Nanobody designs against the UPF0237 protein GT601_13760

The site on UPF0237 protein GT601_13760 from Acidaminobacter sp. posed a mixed chemical problem. Its strands presented aliphatic and hydroxyl side chains alongside acidic and basic ones, so a binder had to cover nonpolar surface without leaving nearby charges buried and unpaired. All structures and binding outcomes described here were computational predictions, not measured results.

Target sequence, possibly a single domain: MGAIQLKAVITVLGKDRPGIIAKIATALYEREVNIDDISQTIMQGLFTMVMIVDLGKLNTNIEELQAKMQEVENELGMQIRVKREEVFTAMHQI

Starting nanobody (VHH): QVQLQESGGGLVQAGGSLRLSCAASGSDDRIIAMGWYRQAPGKQREFVAISLRRGDHVAGSVKGRFTISRDNAKNTVYLQMNSLEPEDTAVYYCNVITRRGEYWGQGTQVTVSA

Computed backbone of the complex, before any changes:
Amino acid sequence: MGAIQLKAVITVLGKDRPGIIAKIATALYEREVNIDDISQTIMQGLFTMVMIVDLGKLNTNIEELQAKMQEVENELGMQIRVKREEVFTAMHQI
Amino acid sequence: QVQLQESGGGLVQAGGSLRLSCAASGSDDRIIAMGWYRQAPGKQREFVAISLRRGDHVAGSVKGRFTISRDNAKNTVYLQMNSLEPEDTAVYYCNVITRRGEYWGQGTQVTVSA
């Protein structure tokens, strides 16, 4: 019996600039990742965002998603971290 | 600078309950999120529950057994853990996100015996 739902928390912190949400949301959309909840604020040019995402229909793998978020982090100069549930299966290691 | 004080861990039999607490102090900034993560031996730290301003979210593996709650007056987040199983054994870490950054507690051990 595996996890019925895979959730992750994505956090974004850094200097505010145009396109932050668009870049991240587009990457998630392309991978069929649903955004379940979001909290975002800007304080004196500092952008902070927390997203709860559903990975249940992810059309790639978690490593590719993390690599994409790293790519976006480098492009935007932001700190982006993906914090996930650990997947547990009866098949042991994958 | 935010300081996190975790409490409530310990040893409990399967089927039992525990309530974890994490108080955030020293914050001169609005807290955006408070939550809990856990790390079992040999595993990566994994998401357990998080409270945002608009709602609470729990990992699928603990849904129906764990409940997160918040006392905003005390800047304290709680994790009520019911129907505990040996697989819930882990170090549980408090996580707080403010407008200025992310903070982690030192962790509290939860051990569930068969």
């Amino acid at each position: 019996m595996g996890a019925i739902q895979l959730k992750a928390v994505i956090t974004v912190l850094g200097k505010d600039r145009p396109g932050i949400i668009a870049k991240i949301a587009t990457a998630l959309y392309e991978r069929e990742v649903n955004i379940d909840d979001i909290s975002q604020t800007i304080m004196q040019g500092l952008f902070t965002m927390v997203m709860i995402v559903d990975l249940g229909k992810l059309n790639t793998n978690i490593e590719e998603l993390q690599a994409k978020m790293q790519e976006v982090e480098n492009e935007l100069g932001m700190q982006i971290r993906v914090k996930r549930e650990e997947v547990f299966t009866a098949m042991h290691q994958i | 600078q935010v300081q996190l004080q975790e409490s409530g861990g310990g040893l409990v039999q399967a089927g039992g309950s525990l309530r974890l607490s994490c108080a955030a102090s020293g914050s001169d900034d609005r807290i955006i999120a408070m939550g809990w993560y856990r790390q079992a031996p040999g595993k990566q730290r994994e998401f357990v529950a998080i409270s945002l301003r608009r709602g609470d979210h729990v990992a699928g593996s603990v849904k129906g057994r764990f409940t997160i709650s918040r006392d905003n007056a005390k800047n304290t987040v709680y994790l009520q853990m019911n129907s505990l199983e040996p697989e819930d054994t882990a170090v549980y870490y408090c996580n707080v996100i403010t407008r200025r950054g992310e903070y982690w507690g030192q962790g509290t051990q939860v051990t569930v015996s068969a």

Numbering runs sequentially along each chain and follows no antibody scheme. Residues belong to the binder unless identified as the target's. Each design was built on, and compared with, the best one so far, called the working design.

Design 1. D29->F/L52->F changed a CDR1 aspartate lying against target M43 and a CDR2 leucine resting on target D37, V50 and I52. The predicted effect on binding was a severe impairment. The complex could not be modelled reliably, leaving it unclear whether either ring, or both, had caused trouble.

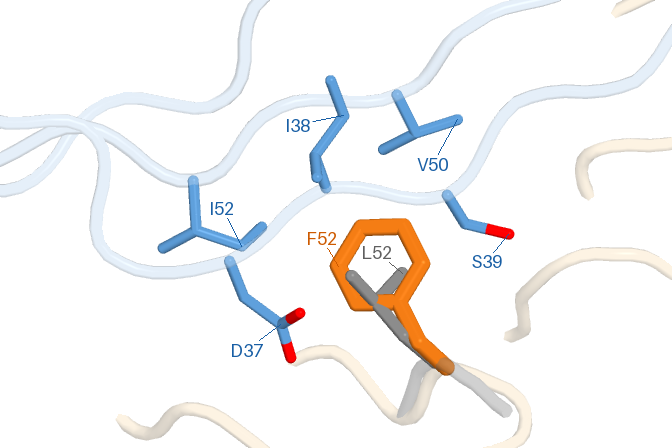
L52->F is overlaid on the earlier pose near target D37, V50 and I52, with the old side chain gray, the new one orange and target residues blue. Here and below, any dashes link polar atoms that lie close in one sampled model; only those that persist from model to model count as bonds in the text.

Design 2. L52->R/R100->S replaced the same leucine and a CDR3 arginine that touched target M43. With these mutations, predicted association deteriorated sharply, and no dependable pose emerged. Arginine might have paired with target D37, but would probably have brought charge onto the neighboring nonpolar surface too.

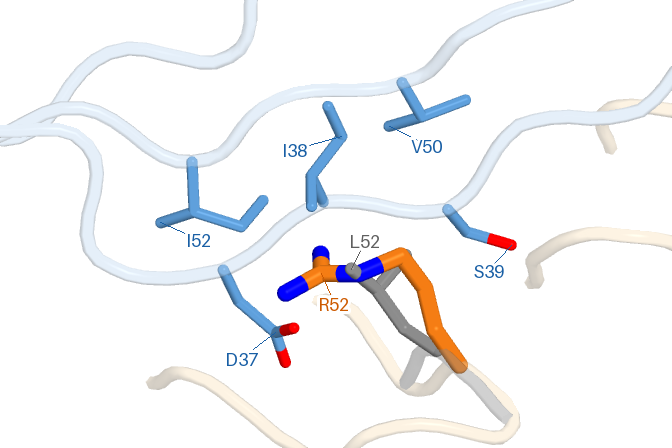
L52->R is overlaid on the earlier pose beside target D37, V50 and I52.

Design 3. I32->Y/L52->T exchanged two aliphatic contacts, I32 of CDR1 with target T41 and T48, and L52 with target D37, V50 and I52. The computed verdict was a much poorer binder of uncertain placement. Tyrosine may have been too bulky, or threonine too short and polar.

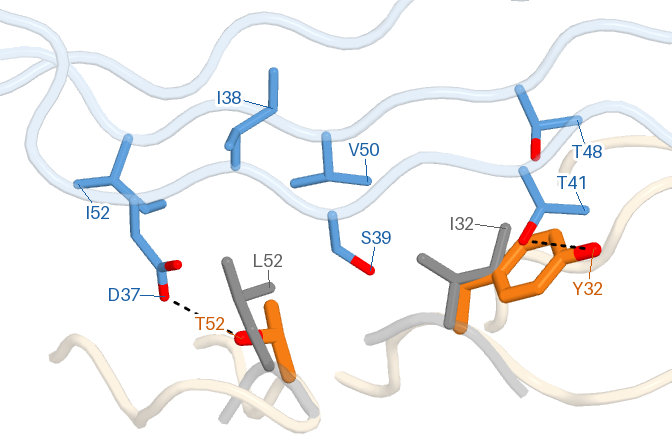
I32->Y/L52->T is shown with target T41, T48, D37, V50 and I52.

Design 4. R30->L/I97->V altered a CDR1 arginine that grazed target T41 and a CDR3 isoleucine seated on target T11 and V50. This variant was predicted to outbind the working design and replaced it. L30 found no lasting contact and V97 kept only target V50, but I32 now reached target S39, and framework W104 met target K83. Smaller side chains may have let the surfaces settle together, although neither mutation was tried alone.

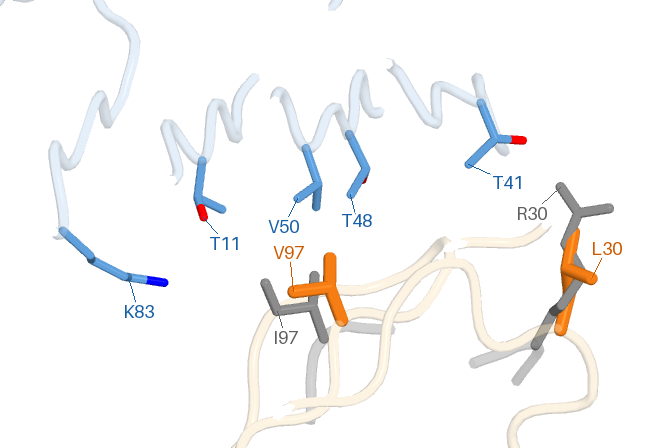
R30->L/I97->V is shown with target T11, T41, V50 and K83.

Design 5. R54->Y replaced a CDR2 arginine in marginal contact with target D37. Following the mutation, the modelled complex was less stable. The tyrosine held no consistent contact, which suggested that a positive charge near that aspartate had been useful even without close pairing.

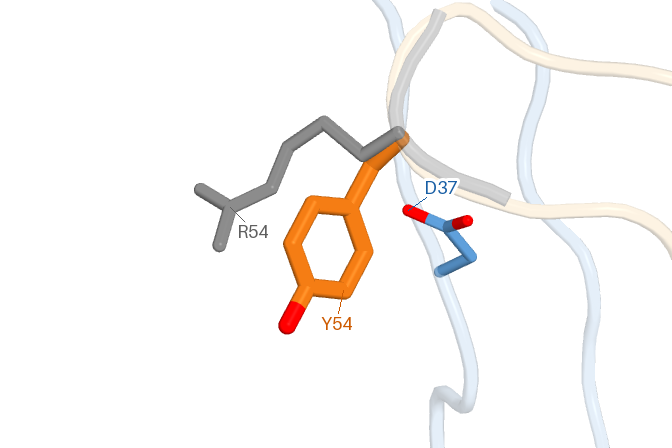
R54->Y is shown near target D37.

Design 6. I32->G/R100->L removed a side chain lying across target S39, T41, T48 and V50, at a residue whose backbone also hydrogen-bonded to that serine, and changed the arginine against target M43. The predicted grip loosened greatly, with no trustworthy pose. Glycine plausibly left a cavity and a floppier loop, though L100 may have contributed.

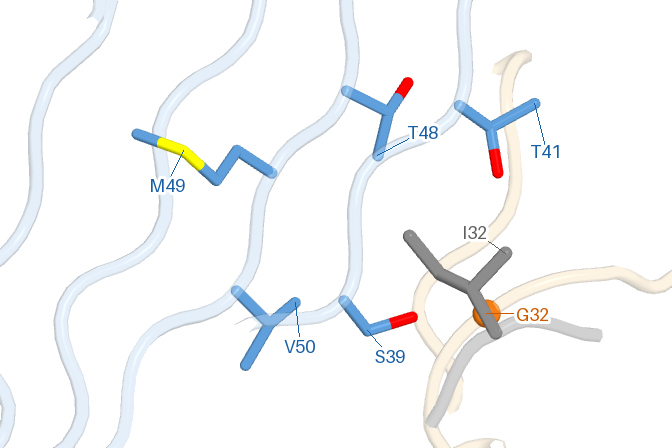
I32->G is shown with target S39, T41, T48 and V50.

Design 7. L52->F/R99->N changed the leucine, by now touching target I38 too, and a CDR3 arginine that lay on target T41 and M43 and made a backbone hydrogen bond to target T48. A large impairment was predicted. F52 kept the leucine's contacts and added target S39, N99 lost only target T41, and framework Q44 gained a hydrogen bond to target R84. These contacts did not explain the decline.

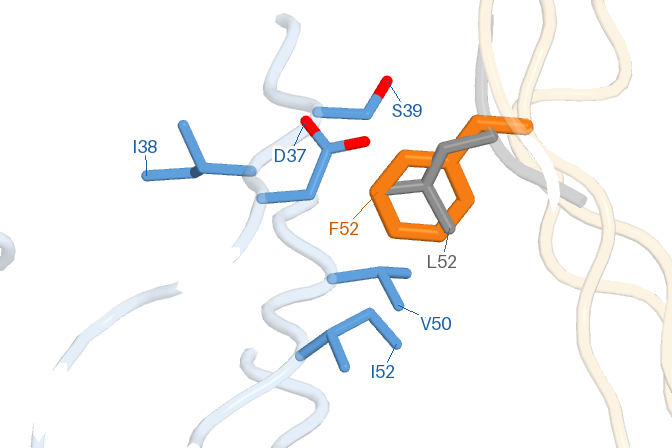
L52->F is shown with target D37, I38, S39, V50 and I52.

Design 8. L52->P/R99->H revisited the leucine over target V50 and I52 and the arginine over target T41 and M43. Association appeared far weaker in the model, which settled on no clear arrangement. Proline could have distorted CDR2 while covering less nonpolar surface, but histidine's share was unknown.

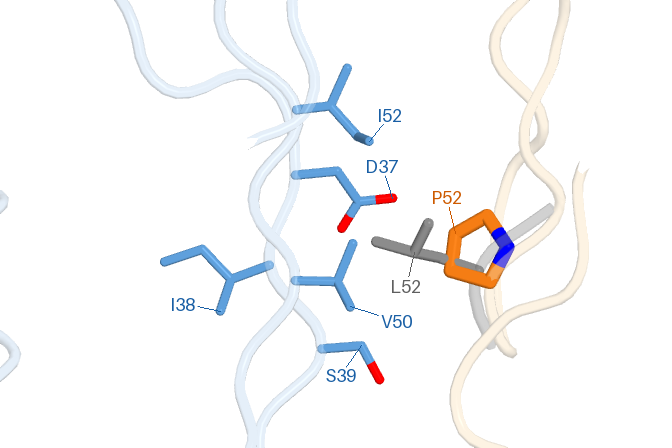
L52->P is overlaid on the earlier pose near target D37, V50 and I52.

Design 9. E102->L replaced the CDR3 glutamate that formed a salt bridge with target K83. The result was predicted to be a far poorer binder, and its position could not be established. Leucine cannot balance a lysine's charge, so this single mutation pointed to the ion pair as an important contact.

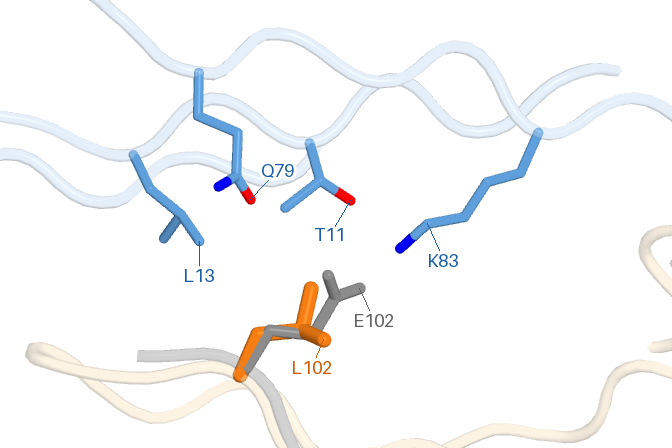
E102->L is overlaid on the earlier pose near target T11, L13, Q79 and K83.

Design 10. A33->D/L52->H put polar groups in place of a CDR1 alanine and the CDR2 leucine, both of which touched target V50. The variant fell far below the working design in predicted binding and yielded no credible pose. Burying a carboxylate against valine would probably have been costly, whatever the histidine did.

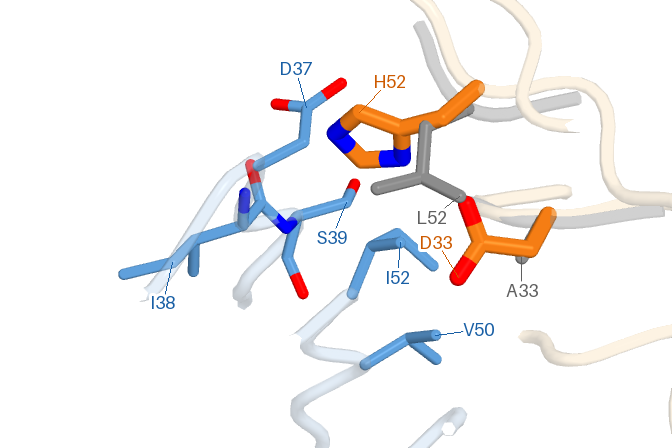
A33->D/L52->H is overlaid on the earlier pose near target D37, S39, V50 and I52.

Design 11. R99->A shortened the arginine that contacted target T41 and M43 and hydrogen-bonded through the backbone to target T48. The computed complex became more stable, and this became the working design. A99 retained only target M43, while L30 gained target T41 and I32 gained target M49. Removing the long charged chain apparently made room for CDR1, outweighing the lost hydrogen bond.

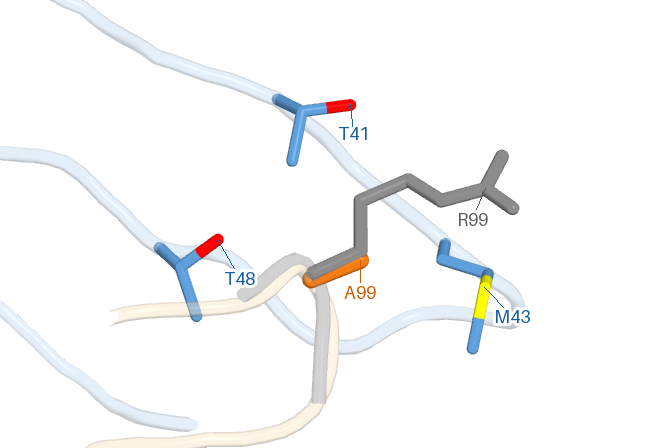
R99->A is shown with target T41, M43 and T48.

Design 12. N95->Q lengthened a CDR3 residue that just reached target K83. The expected hold on the target weakened. Q95 brushed target T11 instead, and E102 traded its salt bridge with target K83 for contact with target L13. A new bridge between R54 and target D37 seemingly did not compensate, in keeping with the importance of E102.

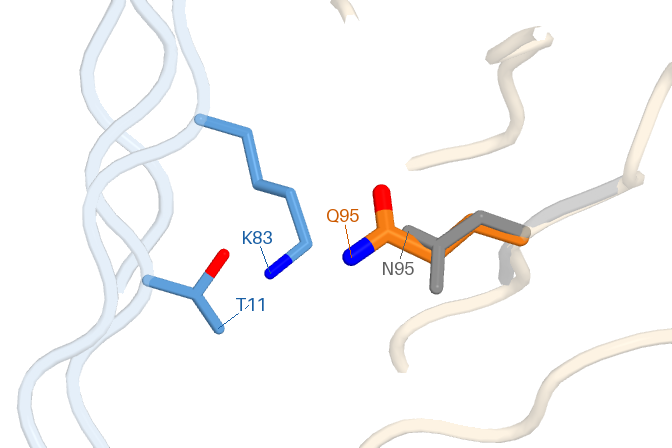
N95->Q is shown with target T11 and K83.

Design 13. A33->P/A59->L replaced alanines lying against target V50 and, in CDR2, target E85. Binding was predicted to suffer heavily, and the pose was unresolved. Proline may have strained CDR1, or leucine may have crowded the glutamate.

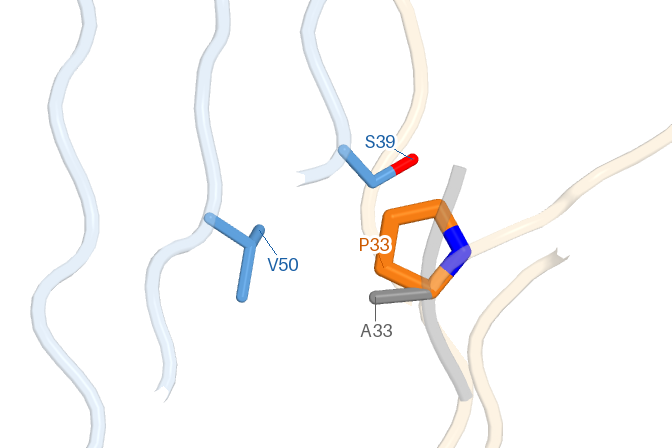
A33->P is overlaid on the earlier pose near target S39 and V50.

Design 14. I50->V/N95->H trimmed a CDR2 isoleucine resting on target V9 and I52 and changed the asparagine beside target K83. Modelled association deteriorated greatly, and the binder shifted. The binder's V50 only skimmed target I52, and H95 target R81. R53 and R54 gained backbone hydrogen bonds to target S39 and D37, but I32 left target V50, Y37 left target K83 and E46 left target E85. Either mutation could have unseated the interface.

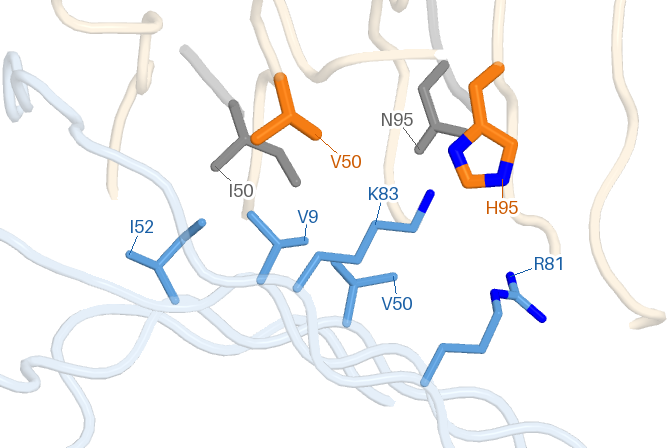
I50->V/N95->H is shown with target V9, V50, I52, R81 and K83.

Design 15. A33->L enlarged the alanine facing target V50. The prediction was a much weaker binder with no well-defined placement. Since leucine preserved the nonpolar character, size was the likely problem, as it may also have been for aspartate and proline here.

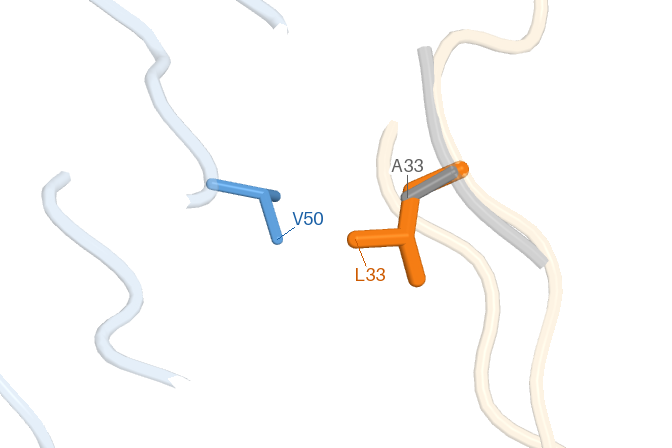
A33->L is overlaid on the earlier pose next to target V50.

Design 16. D29->F/A99->R changed an aspartate now only glancing off target M43 and the alanine lying against that methionine. The variant was expected to bind far less well than the working design. F29 made no stable contact, while R99 touched target M43 and restored the backbone hydrogen bond to target T48. Undoing design 11 probably explained some of the loss, and the unused ring may have added to it.

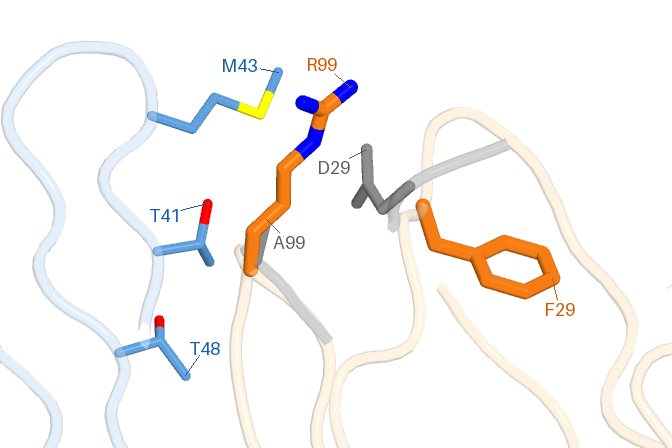
D29->F/A99->R is shown with target T41, M43 and T48.

Design 17. L52->M/H57->Y replaced the leucine, then spanning target D37, I38, S39, V50 and I52, and a CDR2 histidine that touched target I52 and hydrogen-bonded to target D37. The predicted complex was less stable. Both replacements kept those contacts, F47 came to rest against target R84, and R54 paired with target D37, while L30 lost target T41. The contacts offered no clear explanation.

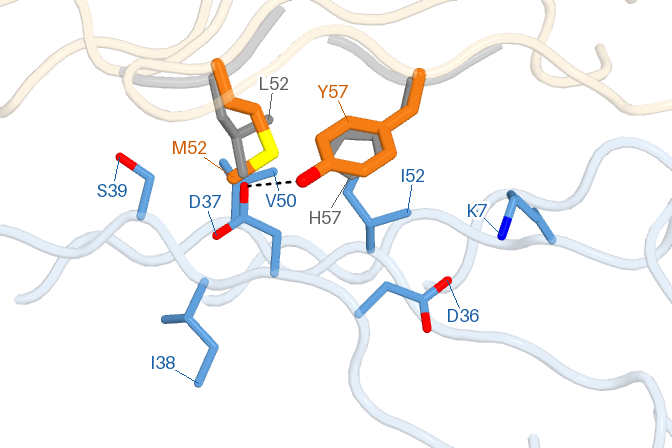
L52->M/H57->Y is shown with target D37, I38, S39, V50 and I52.

Design 18. A99->P constrained the backbone at the alanine touching target M43. The computed grip loosened. Proline kept that contact, but L30 lost target T41, and I32 lost both target M49 and its backbone hydrogen bond to target S39. As in design 11, position 99 seemed to influence how closely CDR1 could sit.

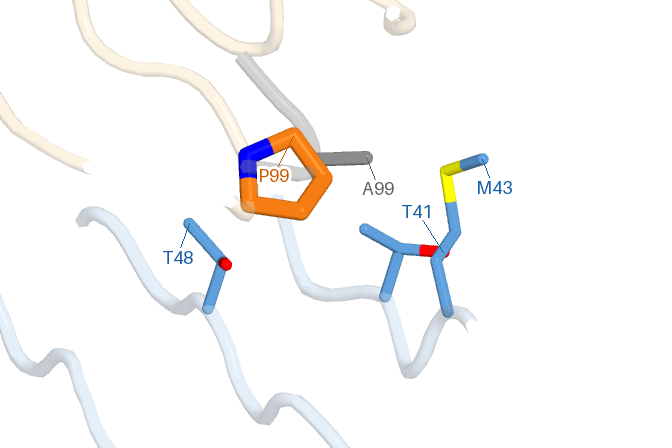
A99->P is shown with target T41, M43 and T48.

Design 19. I50->L/G55->E changed the isoleucine on target V9 and I52 and a CDR2 glycine on the fringe of target D37. A severe impairment was predicted, without a reliable pose. Glutamate may have repelled the aspartate, or leucine's different branching may have fitted poorly.

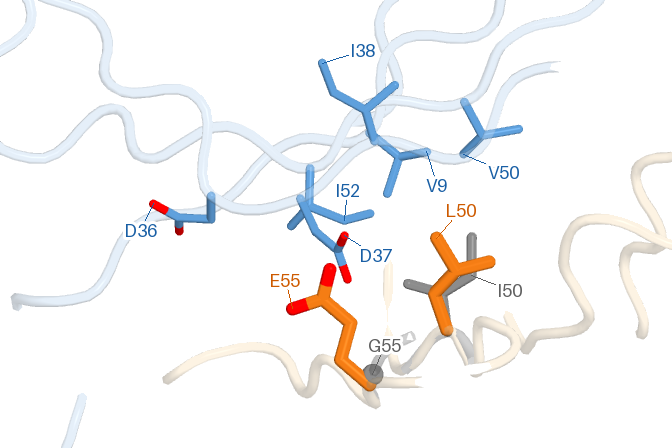
I50->L/G55->E is overlaid on the earlier pose near target V9, D37 and I52.

The best overall was design 11, carrying R30->L/I97->V/R99->A. It was predicted to bind far better than the starting nanobody, with a confidently modelled interface.

Final sequence: QVQLQESGGGLVQAGGSLRLSCAASGSDDLIIAMGWYRQAPGKQREFVAISLRRGDHVAGSVKGRFTISRDNAKNTVYLQMNSLEPEDTAVYYCNVVTARGEYWGQGTQVTVSA

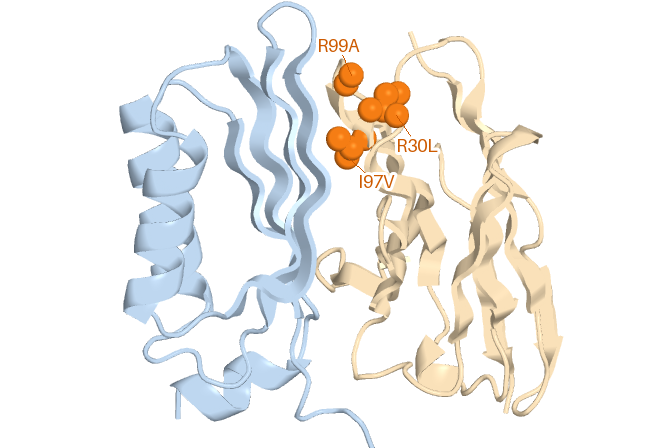
The final complex is shown with the target pale blue, the binder pale orange and the side chains that differ from the start as orange spheres.

The predictions favored closely fitted nonpolar side chains over target V9, V50 and I52, supplied by the binder's I32, A33, F47, I50, L52 and V97. Position 33 needed to stay small. Every design replacing I32, I50 or L52 fared worse, although each carried a second mutation. Near target T41 and M43, alanine was preferred to arginine or proline at 99, apparently because it let CDR1 approach.

Around that core, the favored design paired E102 with target K83, flanked by Y37 and W104, and kept H57 and R54 near target D37. Q44, E46, F47 and G60 hydrogen-bonded along target R84 to E86, though none was varied. The predictions argued against bulk at 33, removing the charge at 54 or 102, and lengthening N95. Added contacts alone were a poor guide, and both predicted gains came with smaller side chains.